Mutating a minibinder against the sulfur carrier protein ThiS

The target was the sulfur carrier protein ThiS from an Actinomycetes bacterium.

Target sequence: MIEIALNGAWVSSSAMNVAEFVRERSLPQAGVAVAVNGSVIPKSEWVSTALRSSDRIEIVTAAAGG

Starting binder sequence: SRELERRIMRFIEDFIDELDDLLLEARRRPDARPLIDEAEDMYDDYVRELRRQVRGGTEELFESVKRTLRAIYRLYRRSLEKLAAA

Structure prediction before any mutation:
């Protein structure tokens, strides 16, 4: 388990990469933007982008509140 | 309310102009191509999804739209700035 700051709140995760983290969060399939430590990670690079404890992830989705 | 729907759409149009300006500047850098492509896809997805929801426009939707679009802009601006500093 590692500790990740998700949108400014600390969470525990067992995800090893961004793709696993997105799946763990059950996020929408389309319209999801993910940044790790201030750098947006294109969807094609999610599976190859490793996560480490203390990483800061920001996630923005296209779903407008619903 | 139809007045809120109009205000939401206007805010989106103004935001699109700001995002386009950001992406246009980034096109000068060949290494920014993947980020530009991702930003355009995300923006297209968001506008398409929002058009489906705006029919019942509310203050809650308007606040959500403002928050989301500002977050999108900030993410891509920071990422482009980091790329330029590298």
């Amino acid at each position: 388990m590692i500790e990740i700051a998700l949108n400014g709140a600390w969470v525990s995760s067992s995800a090893m990469n961004v793709a696993e983290f997105v799946r763990e969060r059950s996020l929408p399939q389309a319209g999801v933007a993910v940044a790790v430590n201030g750098s947006v990670i294109p969807k094609s690079e999610w599976v190859s982008t490793a996560l480490r404890s203390s990483d800061r992830i920001e996630i923005v989705t296209a779903a407008a509140g619903g | 309310s139809r007045e809120l729907e109009r205000r939401i759409m206007r805010f989106i149009e103004d935001f699109i102009d700001e995002l386009d300006d950001l992406l246009l500047e980034a096109r000068r850098r060949p290494d920014a191509r993947p980020l530009i492509d991702e930003a355009e896809d995300m923006y297209d997805d968001y506008v398409r999804e929002l058009r489906r929801q705006v029919r019942g426009g509310t203050e809650e939707l308007f606040e959500s739209v403002k928050r989301t679009l500002r977050a999108i802009y900030r993410l891509y601006r920071r990422s482009l700035e980091k790329l330029a500093a590298a």

All structures and effects on binding described here were predicted by computer, and none was measured.

1. Asp45Leu and Lys82Arg together left the predicted stability essentially unchanged, so the starting design remained the parent. Binder Asp45, in helix 2, had hydrogen-bonded to the backbone of target Gly31; leucine could not, and lay against target Ala30. In helix 3, Arg82 traded the lysine's bonds to target Asn37 and Ser39 for one to the Gly38 backbone. New contacts may have offset the losses.

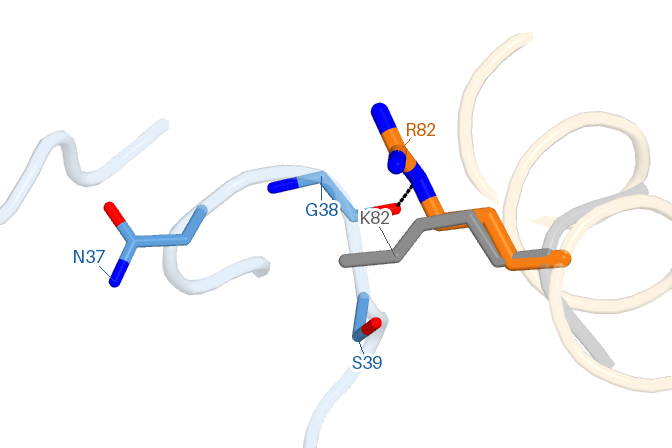
Lys82Arg beside target Asn37, Gly38 and Ser39, with the old side chain gray, the new one orange and target residues blue. Dashes in these pictures mark polar contacts in a single prediction; the text goes by what most predictions agree on, which may be fewer bonds.

2. Met42Gln with Lys82Glu ranked worse than the parent, and the variant could not be placed reliably on the target. Binder Met42, in helix 2, had covered a largely nonpolar patch of target Gly31, Val32, Ala33, Val60 and Thr61. An amide probably suited that surface less well, while glutamate at 82 could not donate hydrogen bonds as lysine had.

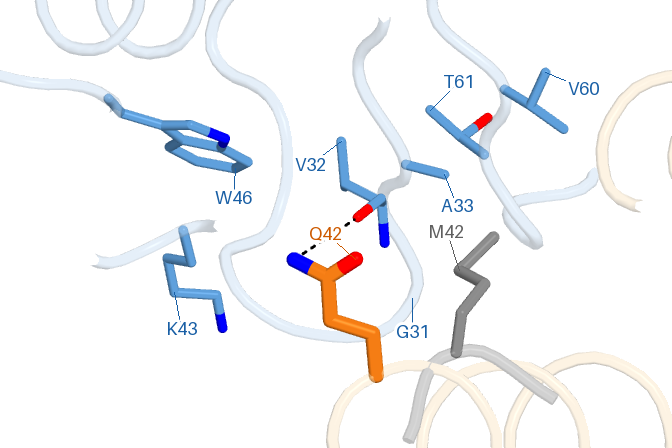
Met42Gln near target Gly31, Val32, Ala33, Val60 and Thr61.

3. The pair Gln53Trp and Ser79Asn was predicted to destabilize the complex, leaving the binding geometry uncertain. Binder Gln53 had only grazed target Ala64, but Ser79, in helix 3, had nestled against target Ser39 and Val40 and hydrogen-bonded to the Val40 backbone. Asparagine may have been too large for so close an approach, although the tryptophan could also have been responsible.

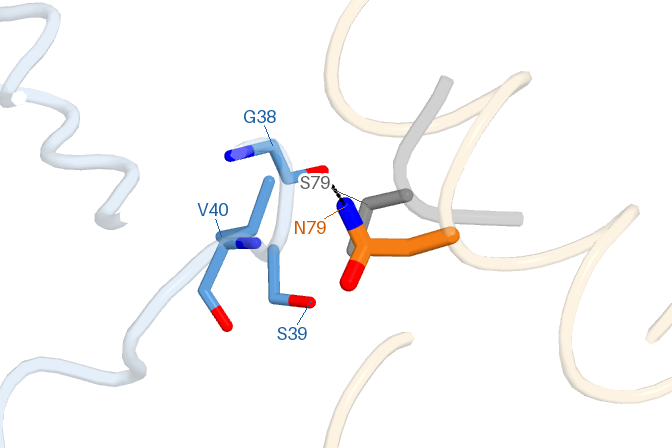
Ser79Asn beside target Gly38, Ser39 and Val40.

4. With Met42Thr and Leu75Ile, the design ranked about level with the parent, which was retained. The short threonine only brushed the target patch that methionine had covered. In binder helix 3, Leu75 had rested on target Glu58 and Val60, whereas isoleucine met Ala35 and Val40. Either the methionine's packing was dispensable or the isoleucine compensated for it.

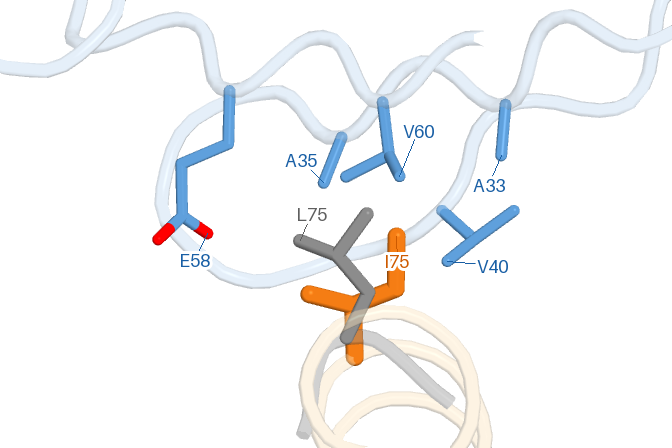
Leu75Ile among target Ala33, Ala35, Val40, Glu58 and Val60.

5. Leu75Ser combined with Lys82Leu ranked worse, and no dependable arrangement of the two proteins emerged. The binder had exchanged a hydrophobic side chain facing the target's strands for a small polar one, and a hydrogen-bond donor facing the Asn37 loop for a hydrocarbon. Both plausibly mismatched their surroundings.

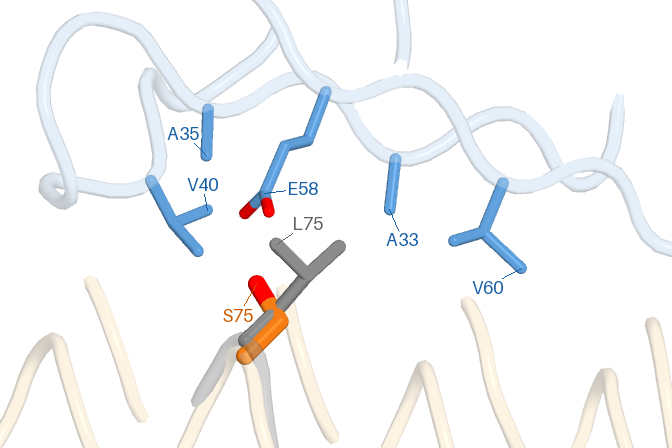
Leu75Ser, overlaid on the parent's pose, near target Ala33, Ala35, Val40, Glu58 and Val60.

6. Introducing Glu49Leu and Ser79Glu was predicted to destabilize the complex, and the model did not settle on a binding mode. Binder Glu49, in helix 2, had leaned on target Ala62, a contact leucine could in principle supply. The likelier difficulty was at 79, where a long, charged side chain replaced the small hydroxyl donor next to the target's Val40 backbone.

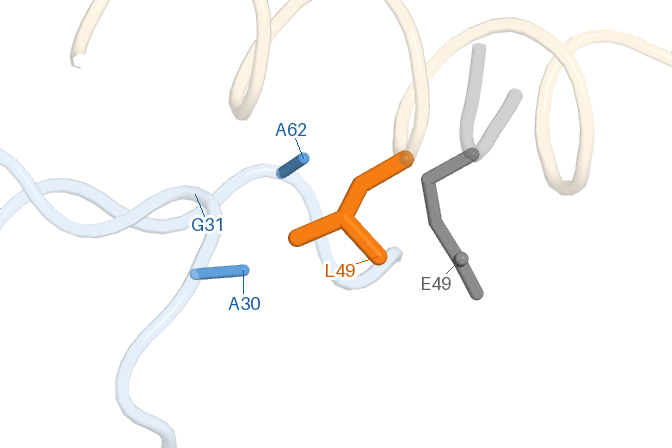
Glu49Leu near target Ala30, Gly31 and Ala62.

7. Tyr46Phe and Leu50Trp, both in helix 2, were predicted to stabilize the complex, and this variant became the parent. Binder Phe46 kept the tyrosine's contact with target Ala62, suggesting that the hydroxyl was unnecessary. Neither leucine nor tryptophan at 50 touched the target consistently. Binder Leu75 gained packing against target Ala33 and Val40, so the benefit may have been indirect.

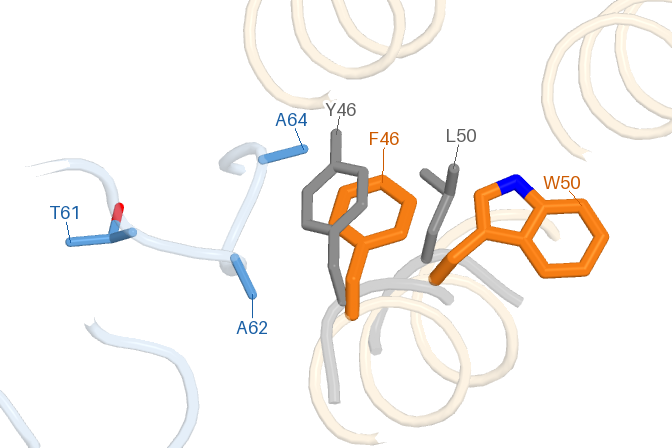
Tyr46Phe and Leu50Trp near target Thr61, Ala62 and Ala64.

8. Asp45Ser with Leu75Ile ranked better, and both mutations were carried forward. Binder Ser45 preserved the hydrogen bond to the target Gly31 backbone with a smaller, uncharged group. Ile75 retained target Ala35, Val40 and Glu58 but gave up Ala33. Binder Phe46 spread onto target Gly31, Val32 and Ala33, while Met42 withdrew from Gly31 and Val32 and Glu38 lost a salt bridge to target Lys43. This repacking may have helped, but neither mutation could be credited alone.

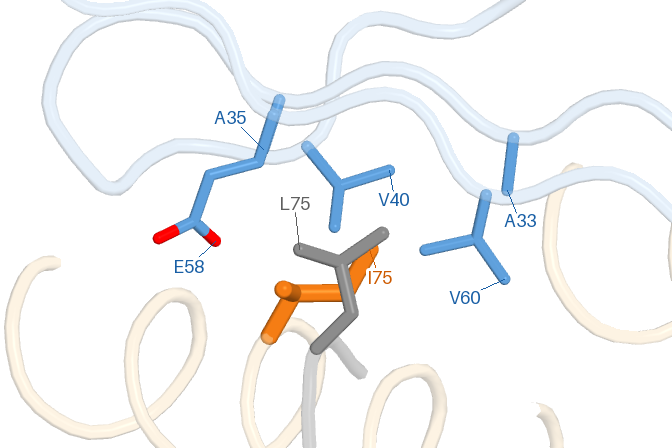
Leu75Ile facing target Ala33, Ala35, Val40, Glu58 and Val60.

9. Trp50Tyr and Lys82Ser produced a variant that ranked far worse. In the new parent, binder Trp50 had come to lie on target Ala62 and hydrogen-bond to its backbone, and Lys82 still bonded to target Asn37 and Ser39. Neither replacement kept a lasting contact, and binder Gln53 also lost its bonds to the target's C-terminal tail. The interface had apparently loosened at both ends.

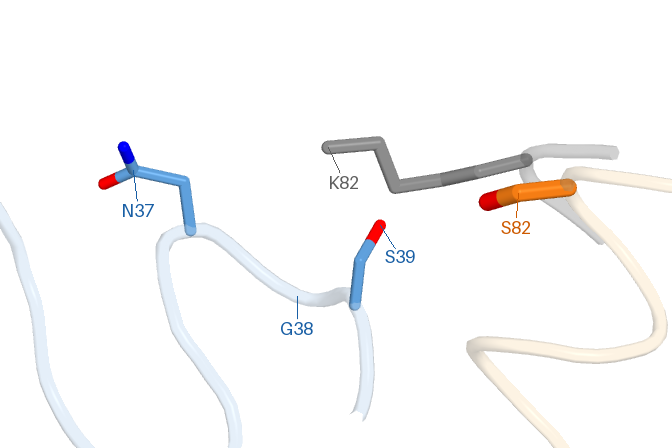
Lys82Ser beside target Asn37, Gly38 and Ser39.

10. The helix 2 mutations Leu35Val and Glu38Asp were predicted to stabilize the complex and were adopted into the parent. Binder Leu35 had packed against target Val40, which valine scarcely reached. Asp38 stayed against target Pro42 and replaced the glutamate's hydrogen bond to the Lys43 backbone with a salt bridge to that lysine. The binder shifted, and Met42 took over target Gly31, Val32 and Ala33 from Phe46. The shorter side chains may have allowed a better seating.

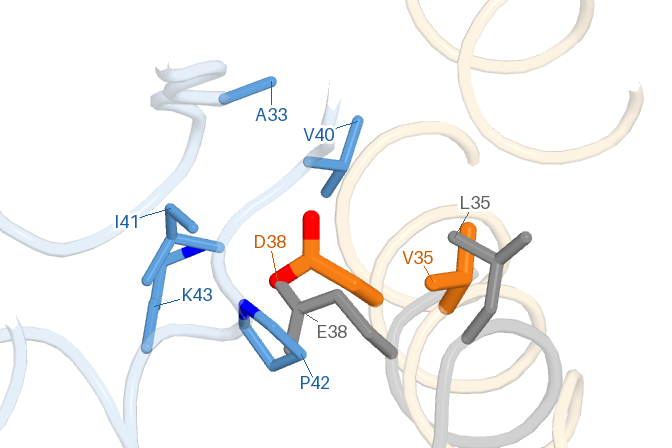
Glu38Asp and Leu35Val near target Val40, Pro42 and Lys43.

11. Leu24Glu with Ala39Gly was predicted to destabilize the complex greatly. Neither binder position, in helices 1 and 2 respectively, touched the target steadily before or after. Even so, the Asp38 salt bridge disappeared and Met42 ceded target Gly31 and Val32 to Phe46. Glycine favors helices much less than alanine and may have unsettled the segment carrying Asp38 and Met42.

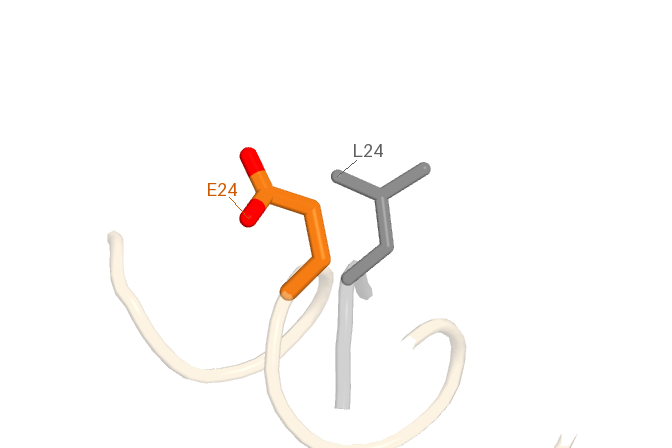
Leu24Glu, with no target residue close enough to be drawn.

12. Paired instead with Glu40Tyr, Ala39Gly gave a design that ranked worse. Both binder positions stayed out of regular contact with the target, and the contacts did not explain the result. A more flexible helix 2 would fit both glycine trials, though glycine was never tested alone.

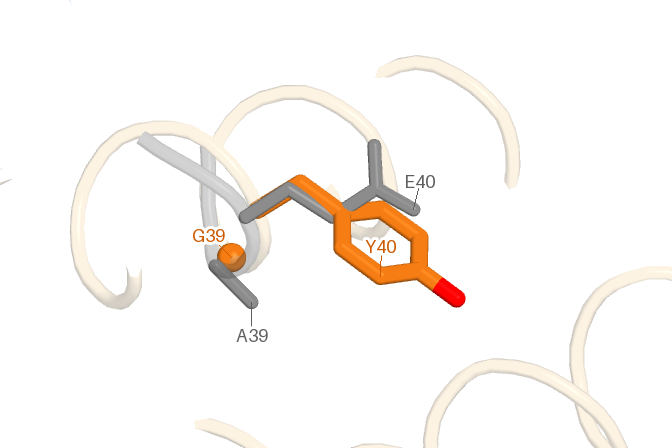
Ala39Gly and Glu40Tyr, with no target residue near enough to appear.

13. The design carrying Trp50Leu and Ser79Thr ranked far worse. Binder Thr79 kept the serine's packing and its hydrogen bond to target Val40. Leu50, however, lost the tryptophan's bond to the target Ala62 backbone and its contact with Ala64, and the Asp38 salt bridge also broke. Loss of the indole, which offers both a broad surface and an NH donor, was the more evident explanation, though threonine's extra methyl may have contributed.

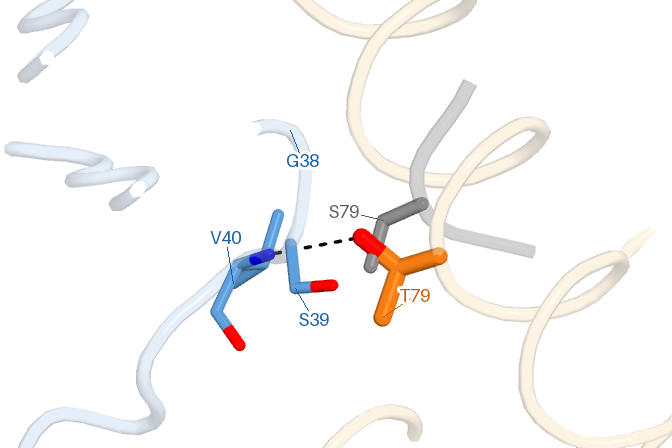
Ser79Thr beside target Gly38, Ser39 and Val40.

14. Arg74His and Tyr76Asp, in helix 3, were predicted to destabilize the complex severely, and the binder's placement became unreliable. Binder Arg74 had made no persistent target contact, whereas Tyr76 had covered target Ala33 and Val40. Putting a short carboxylate in place of a ring on these hydrophobic residues probably did most of the harm.

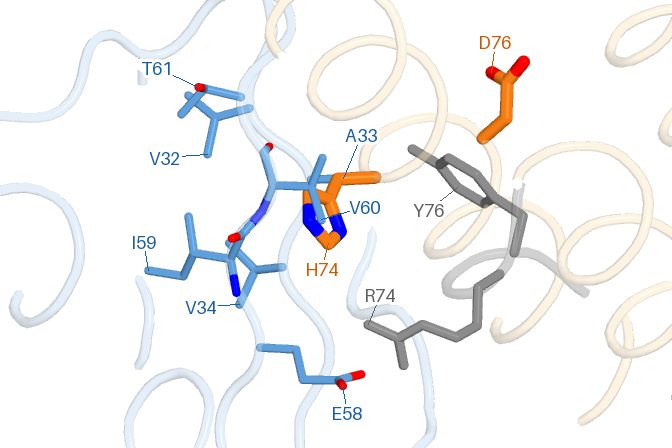
Tyr76Asp and Arg74His, overlaid on the parent's pose, near target Val32, Ala33, Val34, Glu58 and Val60.

15. Ser45Pro together with Trp50Arg ranked worse. The binder lost its hydrogen bonds to the backbones of target Gly31 and Ala62, and neither new residue engaged the target stably. Proline lacks a hydrogen-bond donor and tends to kink a helix, while flexible, charged arginine was probably a poor substitute for an indole beside the target's alanines.

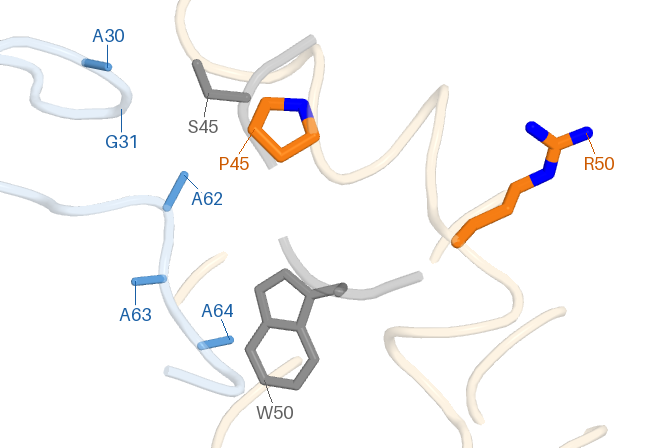
Ser45Pro and Trp50Arg near target Ala30, Gly31, Ala62, Ala63 and Ala64.

16. A large destabilization was predicted for Trp50Leu with Thr68Phe. Leucine again failed to replace the tryptophan's contacts. Binder Thr68, in helix 3, had touched target Ala62; phenylalanine extended to Val60 and Thr61 as well, but binder Met42 lost those same residues and the Asp38 salt bridge opened. The ring may have displaced existing packing rather than added to it.

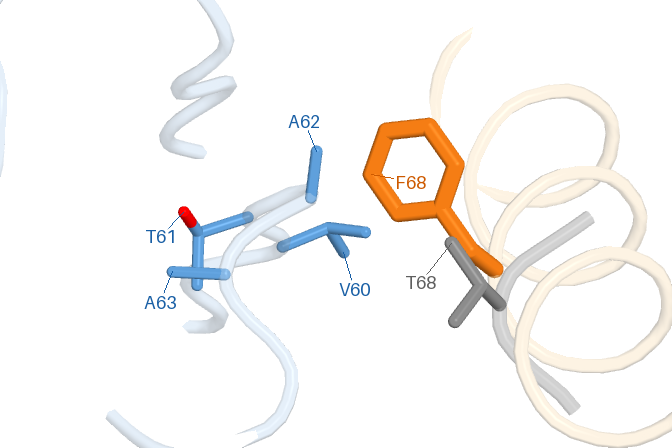
Thr68Phe against target Val60, Thr61, Ala62 and Ala63.

17. Gln53Asp and Ile72Ala ranked worse than the parent. Binder position 53 lost its faint contact with target Ala64, and position 72 skimmed target Val60 with either side chain. The larger changes lay elsewhere, as Met42 left target Val32 and Val60 and Asp38 parted from target Lys43. Ile72 may have helped brace the binder's helices, but the direct contacts explained little.

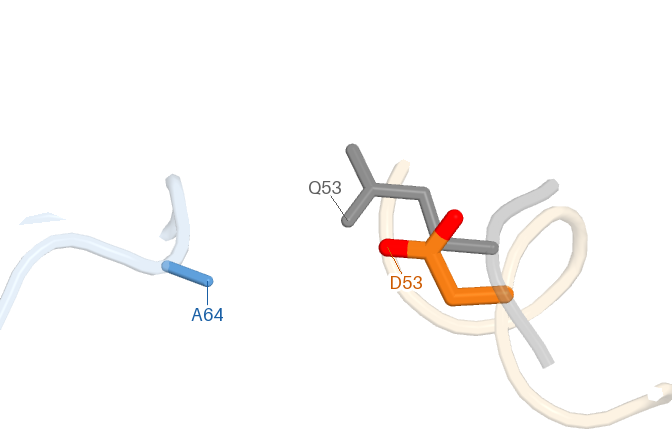
Gln53Asp near target Ala64.

18. Val35Tyr with Ser79Val was predicted to destabilize the complex markedly. Binder Tyr35 made fuller contact with target Val40 and Pro42 than valine had, but Val79, lacking a hydroxyl, lost the hydrogen bond to the Val40 backbone. Binder Lys82 also released target Asn37, and the Asp38 salt bridge was lost. The added packing apparently did not repay these polar interactions, and the tyrosine's bulk may itself have disturbed them.

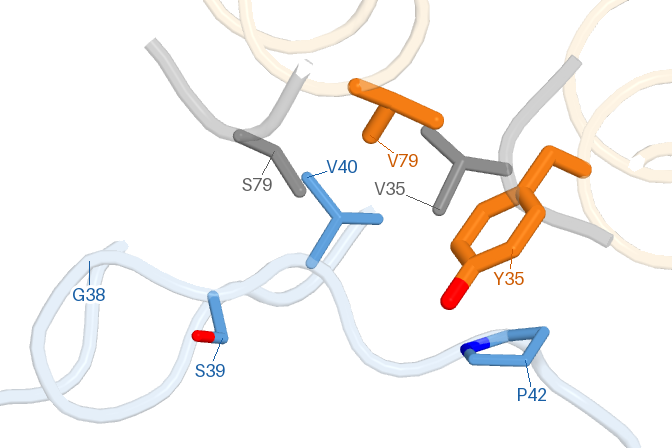
Ser79Val and Val35Tyr near target Gly38, Ser39, Val40 and Pro42.

19. Phe11Leu and Thr68Asp ranked far worse. Binder position 11, in helix 1, had no sustained target contact in either form, so any effect there was probably on the binder's fold. Asp68 lay against target Val60 instead of Ala62, placing a charge on a hydrophobic side chain. As with phenylalanine at 68, binder Met42 lost target Val60 and Thr61 and the Asp38 salt bridge vanished, suggesting that this site was sensitive to both bulk and charge.

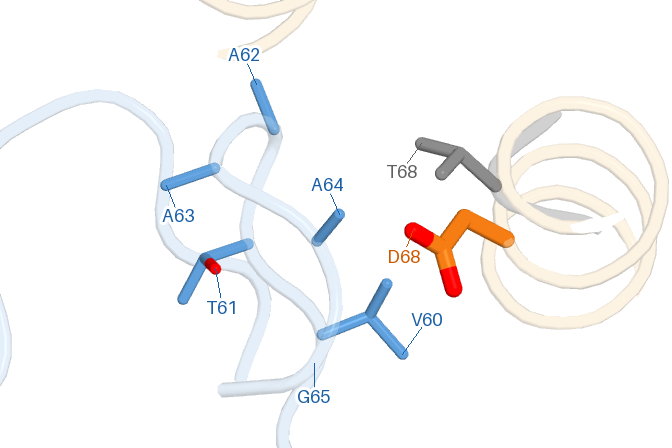
Thr68Asp near target Val60, Thr61 and Ala62 to Gly65.

The best design was the parent established in trial 10, carrying Leu35Val, Glu38Asp, Asp45Ser, Tyr46Phe, Leu50Trp and Leu75Ile. It ranked far better than the starting design, and its interface was predicted with confidence.

Final binder sequence: SRELERRIMRFIEDFIDELDDLLLEARRRPDARPVIDDAEDMYDSFVREWRRQVRGGTEELFESVKRTLRAIYRIYRRSLEKLAAA

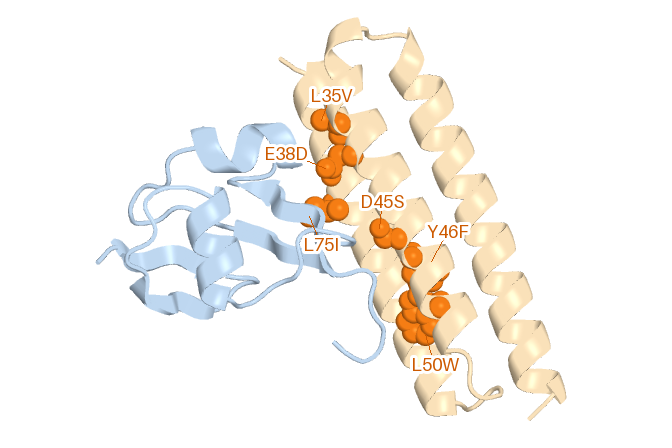
The final complex, with the target pale blue, the binder pale orange and side chains that differ from the start shown as orange spheres.

Because mutations came in pairs, the preferences at single positions remained inferences. The predictions favored a binder whose second and third helices covered the target's nonpolar surface at Ala33, Ala35, Val40, Val60 and Ala62. Binder Met42, Phe46, Ile75 and Tyr76 supplied much of that cover. Position 75 accepted leucine or isoleucine, and threonine was tolerated at 42 alongside Ile75.

Around this center, the predictions favored polar groups of the right reach, many aimed at the target's backbone. These were binder Ser79 for target Val40, Ser45 for Gly31, the Trp50 indole for Ala62, and a long cationic residue at 82, lysine or perhaps arginine, for the Asn37 to Ser39 loop. Binder Asp38, accompanied by the small Val35, paired with target Lys43, and binder Arg78 paired with target Glu58.

Variants ranked worse whenever they replaced Ser79 or the established Trp50, removed the positive charge at 82, put serine at 75 or aspartate at 76, or brought bulk or charge to 68. The predictions also favored keeping glycine and proline out of helix 2, even at a position that did not touch the target.